The target is a HEPN domain-containing protein from Pseudonocardiaceae, or possibly one domain of it. Its site is a mostly helical surface that mixes hydrophobic side chains with polar and charged ones.

Target sequence: MSHPLGPLAHNMTAYAIYATAQAEMRRAYALIDAGNYLGAAEEIDSAARAAEVLVIASEGVDEGRAEHWRRVVHARRRFAERARGRGRGTRVPGGGVCGSPPTARGRGR

The starting design, a 94-residue minibinder: SAKEMAKAFIKMAIKSFNEQILKTPPEQQESFIEIFIKQILKLAKAIEKGVPKEELLKVLQEILAKAKASGLPAMEEFIKLVKKFIEYIKKKMQ

Backbone model:
Amino acid sequence: MSHPLGPLAHNMTAYAIYATAQAEMRRAYALIDAGNYLGAAEEIDSAARAAEVLVIASEGVDEGRAEHWRRVVHARRRFAERARGRGRGTRVPGGGVCGSPPTARGRGR
Amino acid sequence: SAKEMAKAFIKMAIKSFNEQILKTPPEQQESFIEIFIKQILKLAKAIEKGVPKEELLKVLQEILAKAKASGLPAMEEFIKLVKKFIEYIKKKMQ
């Protein structure tokens, strides 16, 4: 599979934005595993914003990559909404069980 | 529109910063890229929220201050771009 950034793979800034969003998504999945769905939604929203910047960076360079990132933005925003919905109606009463920074709590691994 | 101008600014800023950061010692590149990315994502968030021009101007001035405080040669072109965008927003506020 070609690099998700296509021709921008050698643009250090675009690559770093991409890597930042990937780390945010990894944290979001860990937070979901811990039952901290609101914290996960915040990470996913941030990753969606990073994808929006990648749309901007890709436009006029590689329209297929721009379209790819638009689909990622949409998917991430829907995912964040699902996580928020779970967070509002979940049995996680104290923000990841302790009110501390978002962590993967509430369910085992 | 101001939103489309801001998108064009982000695109130019990313290209310009990447060109300048490559001239920066490798051991400094990651922390300086991190600073720049935070500023770009801060601007993207403000645009997404549709903040009023007064608040957008404050955000841009904070970004400018952070870029100047870095002391990085790589930030010089970004500083120029931010200054131009600040002037644009000020004209639109008149």

Every structure and binding effect described here is computed rather than measured. The binder's first helix lies against target I56 and A57, while its second runs from target M12 to R49. Residues belong to the binder unless marked as the target's. Each design is made from, and compared with, the best so far, called the parent sequence.

Does I14->M + L41->T improve binding, or is it a liability? It's predicted to be a large liability and is dropped. In the parent, I14 rests on target A57 and L41 on target A50; the mutant has no reliably modelled position on the target. Flexible methionine and small, polar threonine may fit these nonpolar spots poorly, though either could be responsible.

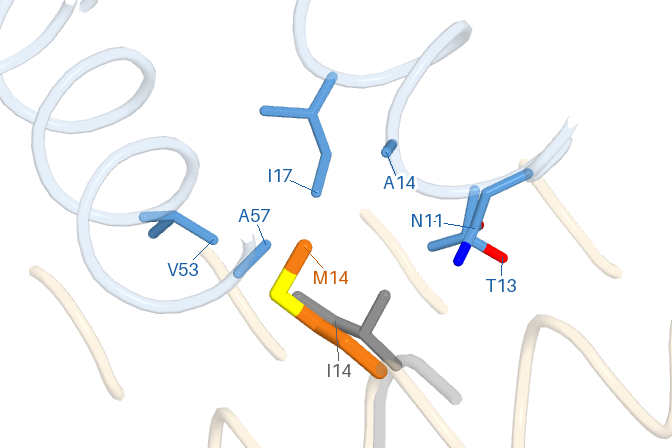
I14->M laid onto the parent's pose near target T13, I17 and A57, with the old side chain gray, the new one orange and target residues blue. The close-ups each come from a single predicted structure, whose polar contacts are dashed; some don't hold up in repeat predictions, and the text doesn't count them.

Would I14->K + L41->F tighten or loosen the grip on the target? Loosen it greatly, by prediction, so the parent stays. The same contacts with target A57 and A50 are at stake, and again no dependable complex emerges. Lysine may bring a charge into nonpolar packing, and phenylalanine may be too bulky for leucine's place.

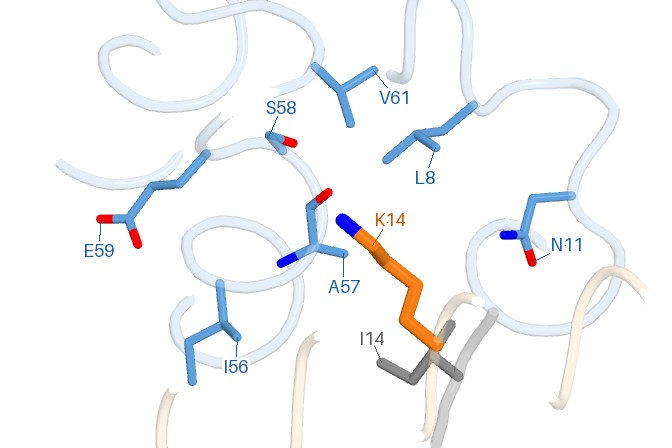
I14->K laid onto the parent's pose near target I56, A57 and E59.

Does N18->H + K66->N improve binding to the target? Yes, predicted binding improves, and both mutations are carried forward. N18 only grazes target N11 and T13, whereas H18 packs against target N11 and hydrogen-bonds to the backbone of target M12. A44 also replaces E48 in packing against target R49. Position 66, on the third helix, makes no lasting contact either way, so histidine's longer reach is the likelier explanation, though it is not tested alone.

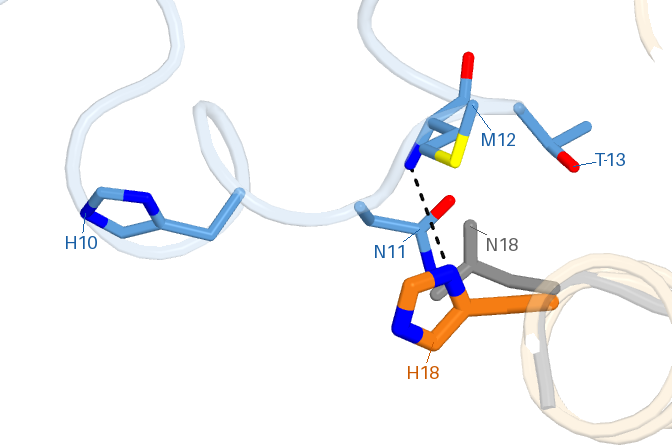
N18->H beside target H10, N11, M12 and T13.

Will K7->Y + E48->W let the binder engage the target more strongly? No, far less strongly in the prediction, and the design is discarded. The parent's K7 lies on target I56, and E48 forms a salt bridge with target R49. With aromatics at both positions, the binder cannot be placed with confidence. The lost charge pair or the added bulk could be why.

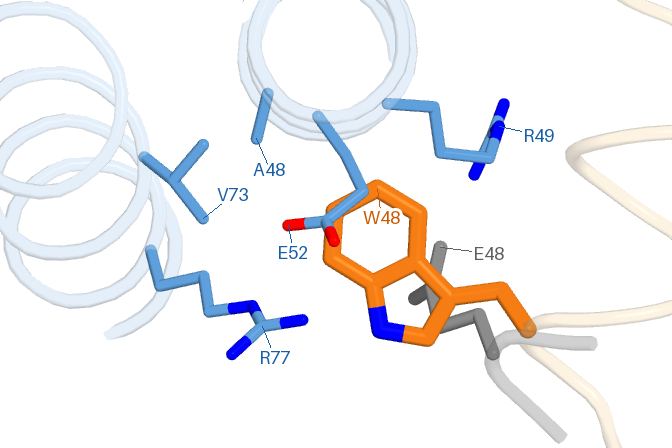
E48->W near target R49, E52 and R77.

Does H18->Q leave the binder binding better or worse than the parent sequence? Better, as computed, and Q18 is kept. Like histidine, glutamine packs against target N11 and hydrogen-bonds to the backbone of target M12. Its flexible amide may make that bond more comfortably, but the contacts themselves don't explain the gain.

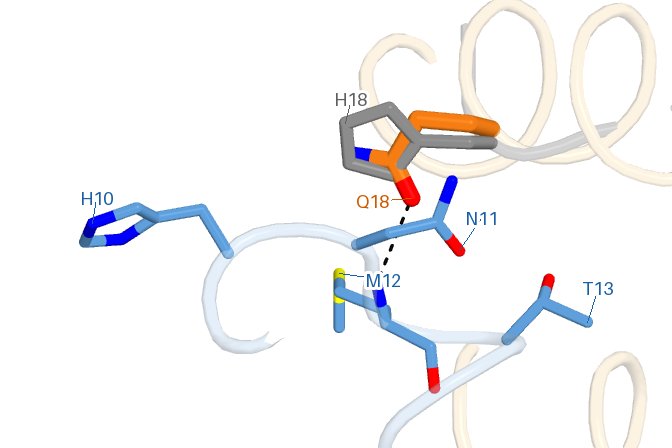
H18->Q beside target N11 and M12.

Is I14->L + F17->H an improvement or a liability? It's a predicted liability, and the parent stands. I14, which sits on target T13 in this parent, gives way to a leucine on target A57. H17 packs against and hydrogen-bonds to target T13, which F17 hardly reaches. Meanwhile Q29 leaves target M12 and A44 leaves target R49, so the altered packing may outweigh the new bond.

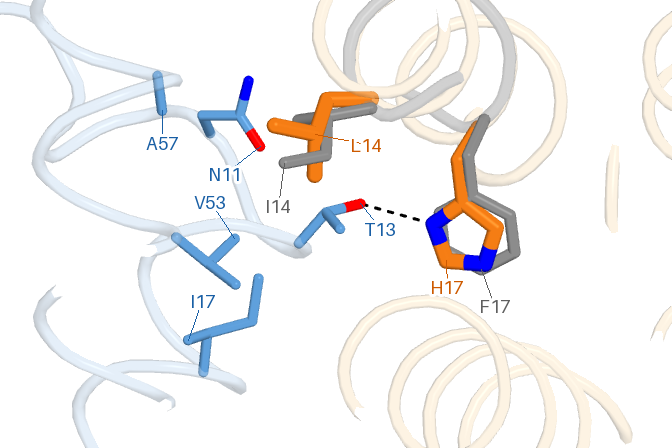
I14->L + F17->H near target T13, I17 and A57.

Would Q18->R + K45->E tighten or loosen the grip? It is expected to loosen it sharply, and neither mutation is kept. The parent's Q18 meets target N11 and M12, and K45 lies along target R49; the mutant finds no convincing placement. Glutamate might seem a natural partner for target R49, but either that swap is unhelpful or the long, charged R18 overrides its benefit.

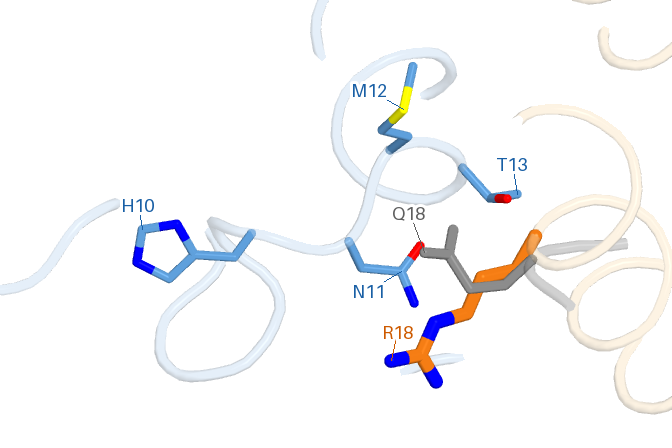
Q18->R beside target H10, N11, M12 and T13.

Does I14->L alone improve binding to the target? No, it makes predicted binding worse, so isoleucine stays. Both side chains touch target T13. Q18 gains packing on target M12 and a hydrogen bond to the backbone of target H10, while A44 loses target R49. Since leucine and isoleucine are isomers, position 14 appears sensitive to shape and not merely to hydrophobicity.

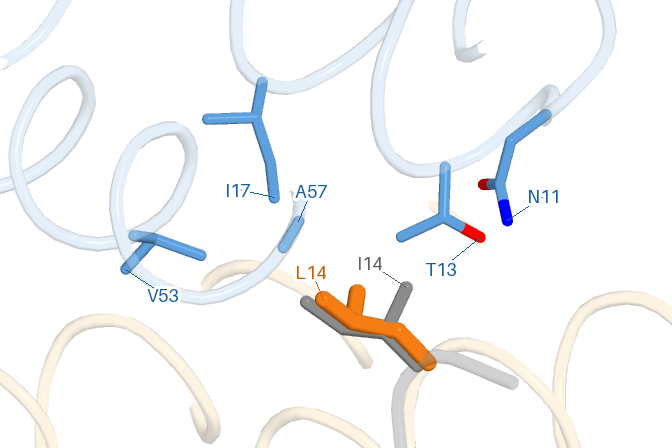
I14->L near target T13, I17, V53 and A57.

Will F17->H + I33->T let the binder engage the target more strongly? Yes, more strongly as modelled, and this becomes the parent sequence. H17 turns a glancing contact with target T13 into packing and a hydrogen bond, which phenylalanine's ring cannot offer. I14 gains target I17, and Q18's backbone bonds to target T13. In exchange, positions 29 and 33 leave target M12, T33 only brushes target A16, and A44 loses target R49. A better fit around target T13 plausibly outweighs these losses, though the credit cannot be divided between the mutations.

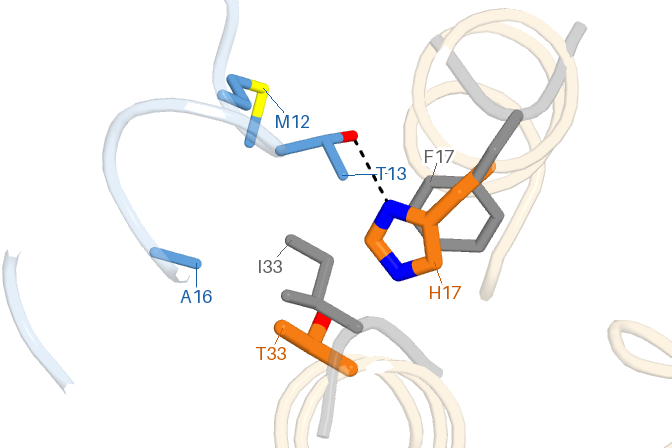
F17->H + I33->T near target M12, T13 and A16.

Does L60->A leave binding better or worse than in the parent sequence? Better, by prediction, and A60 is carried forward. Neither residue at this third-helix position keeps contact with the target, but A44 regains its packing on target R49. A smaller side chain may let the helices settle differently, helping the interface indirectly.

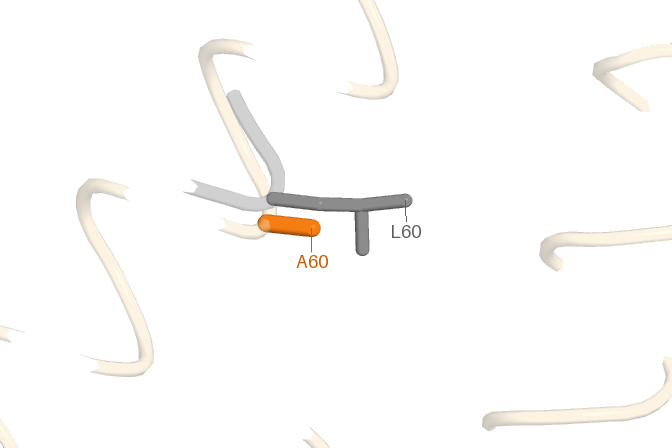
L60->A, with no target residue near enough to be drawn.

Does I10->W + I14->T improve binding, or is it a liability? It's a severe liability in the prediction and is set aside. The parent's I10 rests on target I56, and I14 on target T13 and I17; the mutant yields no trustworthy complex. Tryptophan may crowd the interface, while threonine keeps isoleucine's branching but gives up nonpolar surface.

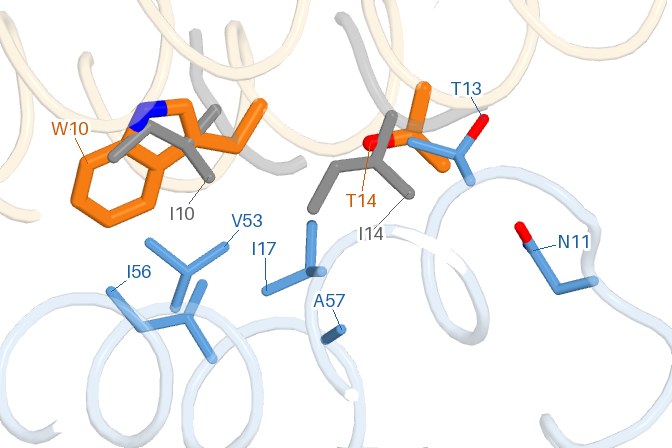
I10->W + I14->T near target T13, I17 and I56.

Would H17->S + Q18->A tighten or loosen the grip on the target? Loosen it greatly, as computed, so the parent is retained. S17 still packs against and hydrogen-bonds to target T13, and A18 touches target N11. However, target T13 loses both the backbone bond from position 18 and its packing with I14, and K11 trades packing on target I56 for a bond to that residue's backbone. Short side chains probably fill this region too sparsely, even with a hydrogen bond preserved.

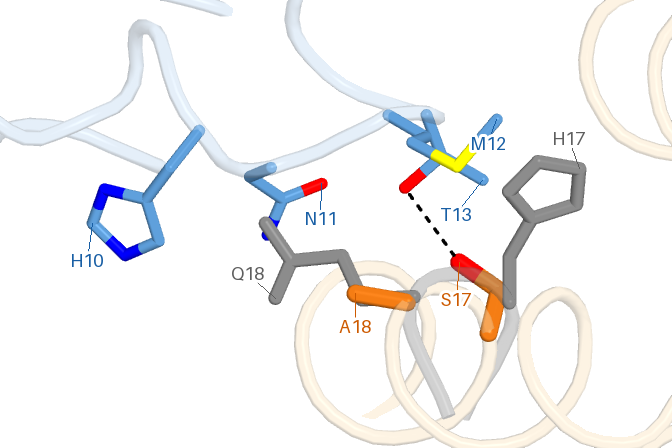
H17->S + Q18->A beside target N11, M12 and T13.

Does K7->Q + I14->R improve binding to the target? No, predicted binding is much worse, and both mutations are dropped. The parent's K7 contacts target I56, and I14 contacts target T13 and I17, but the mutant has no well-defined bound arrangement. Arginine may be hard to bury at position 14, although glutamine at position 7 could share the blame.

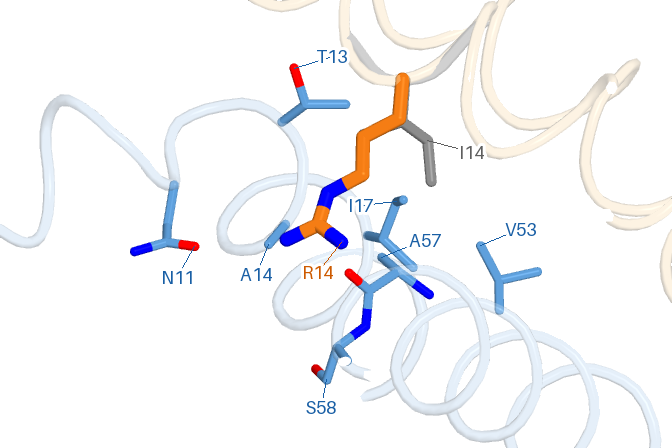
I14->R laid onto the parent's pose near target T13, I17 and A57.

Will Q18->R + I37->V let the binder engage the target more strongly? No, less strongly by prediction, leaving the parent unchanged. R18 keeps the backbone bond to target T13 and adds packing on target N11. V37 holds target I17 and T20 but loses I37's contact with target A16. The shorter valine may leave a gap, or arginine may suit position 18 poorly.

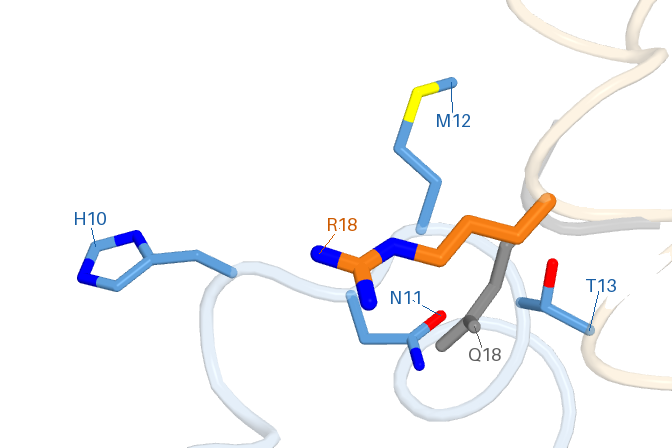
Q18->R near target N11, M12 and T13.

Does K7->F + H17->T leave binding better or worse than in the parent sequence? Far worse, as modelled, and the design is not kept. F7 lies on target I56 just as lysine does, but T17 loses histidine's hydrogen bond and scarcely reaches target T13. Q18's backbone bond also disappears, and I14 shifts from target T13 and I17 to target A57. These losses suggest position 17 as the cause without clearing F7.

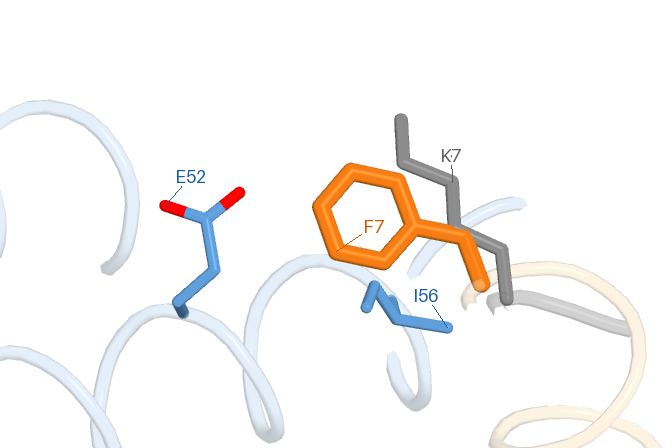
K7->F beside target E52 and I56.

Is F36->S + E48->F an improvement or a liability? It's expected to be a large liability, and the parent stays. F36 packs against target T13, whereas S36 makes no stable contact. F48 gives up the salt bridge with target R49 to lie on target E52 and I56. I14 also loses target I17, and A44 loses target R49. The new aromatic packing apparently cannot repay these losses.

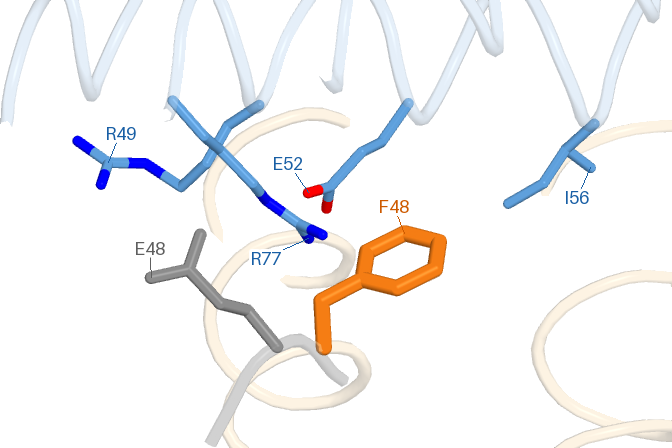
E48->F near target R49, E52, I56 and R77.

The best design overall carries F17->H + N18->Q + I33->T + L60->A + K66->N and is predicted to bind far better than the start.

Its sequence: SAKEMAKAFIKMAIKSHQEQILKTPPEQQESFTEIFIKQILKLAKAIEKGVPKEELLKVAQEILANAKASGLPAMEEFIKLVKKFIEYIKKKMQ

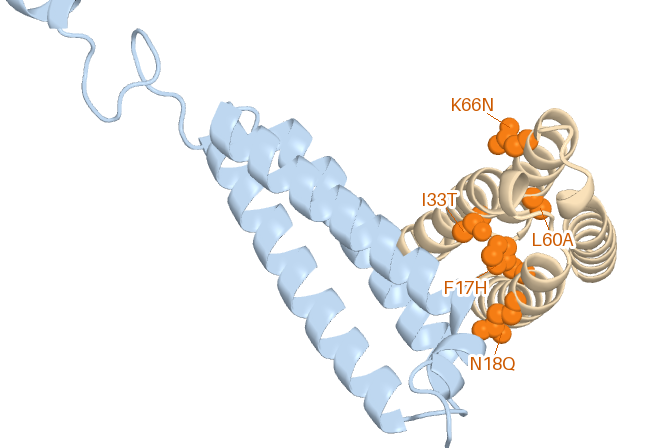
The whole final complex, with the target pale blue, the binder pale orange and side chains that differ from the start as orange spheres.

The predictions favor a binder that surrounds target T13, with isoleucine at position 14, histidine at 17 for both packing and a hydrogen bond, glutamine at 18 and phenylalanine at 36. Hydrophobic side chains extend the interface: I21 on target M12, I37 on target A16, I17 and T20, I40 on target V53, and L41 on target R49 and A50. K7, I10 and K11 cover target I56, while A44 and K45 lie against target R49 and E48 pairs with its charge. Away from the interface, alanine is preferred to leucine at 60.

The predictions disfavor replacing I14, even with leucine. On the less certain evidence of paired mutations, they also argue against short side chains at 17, arginine or alanine at 18, shrinking 36 or 37, replacing L41 with a polar or aromatic residue, and placing bulky aromatics at 7, 10 or 48.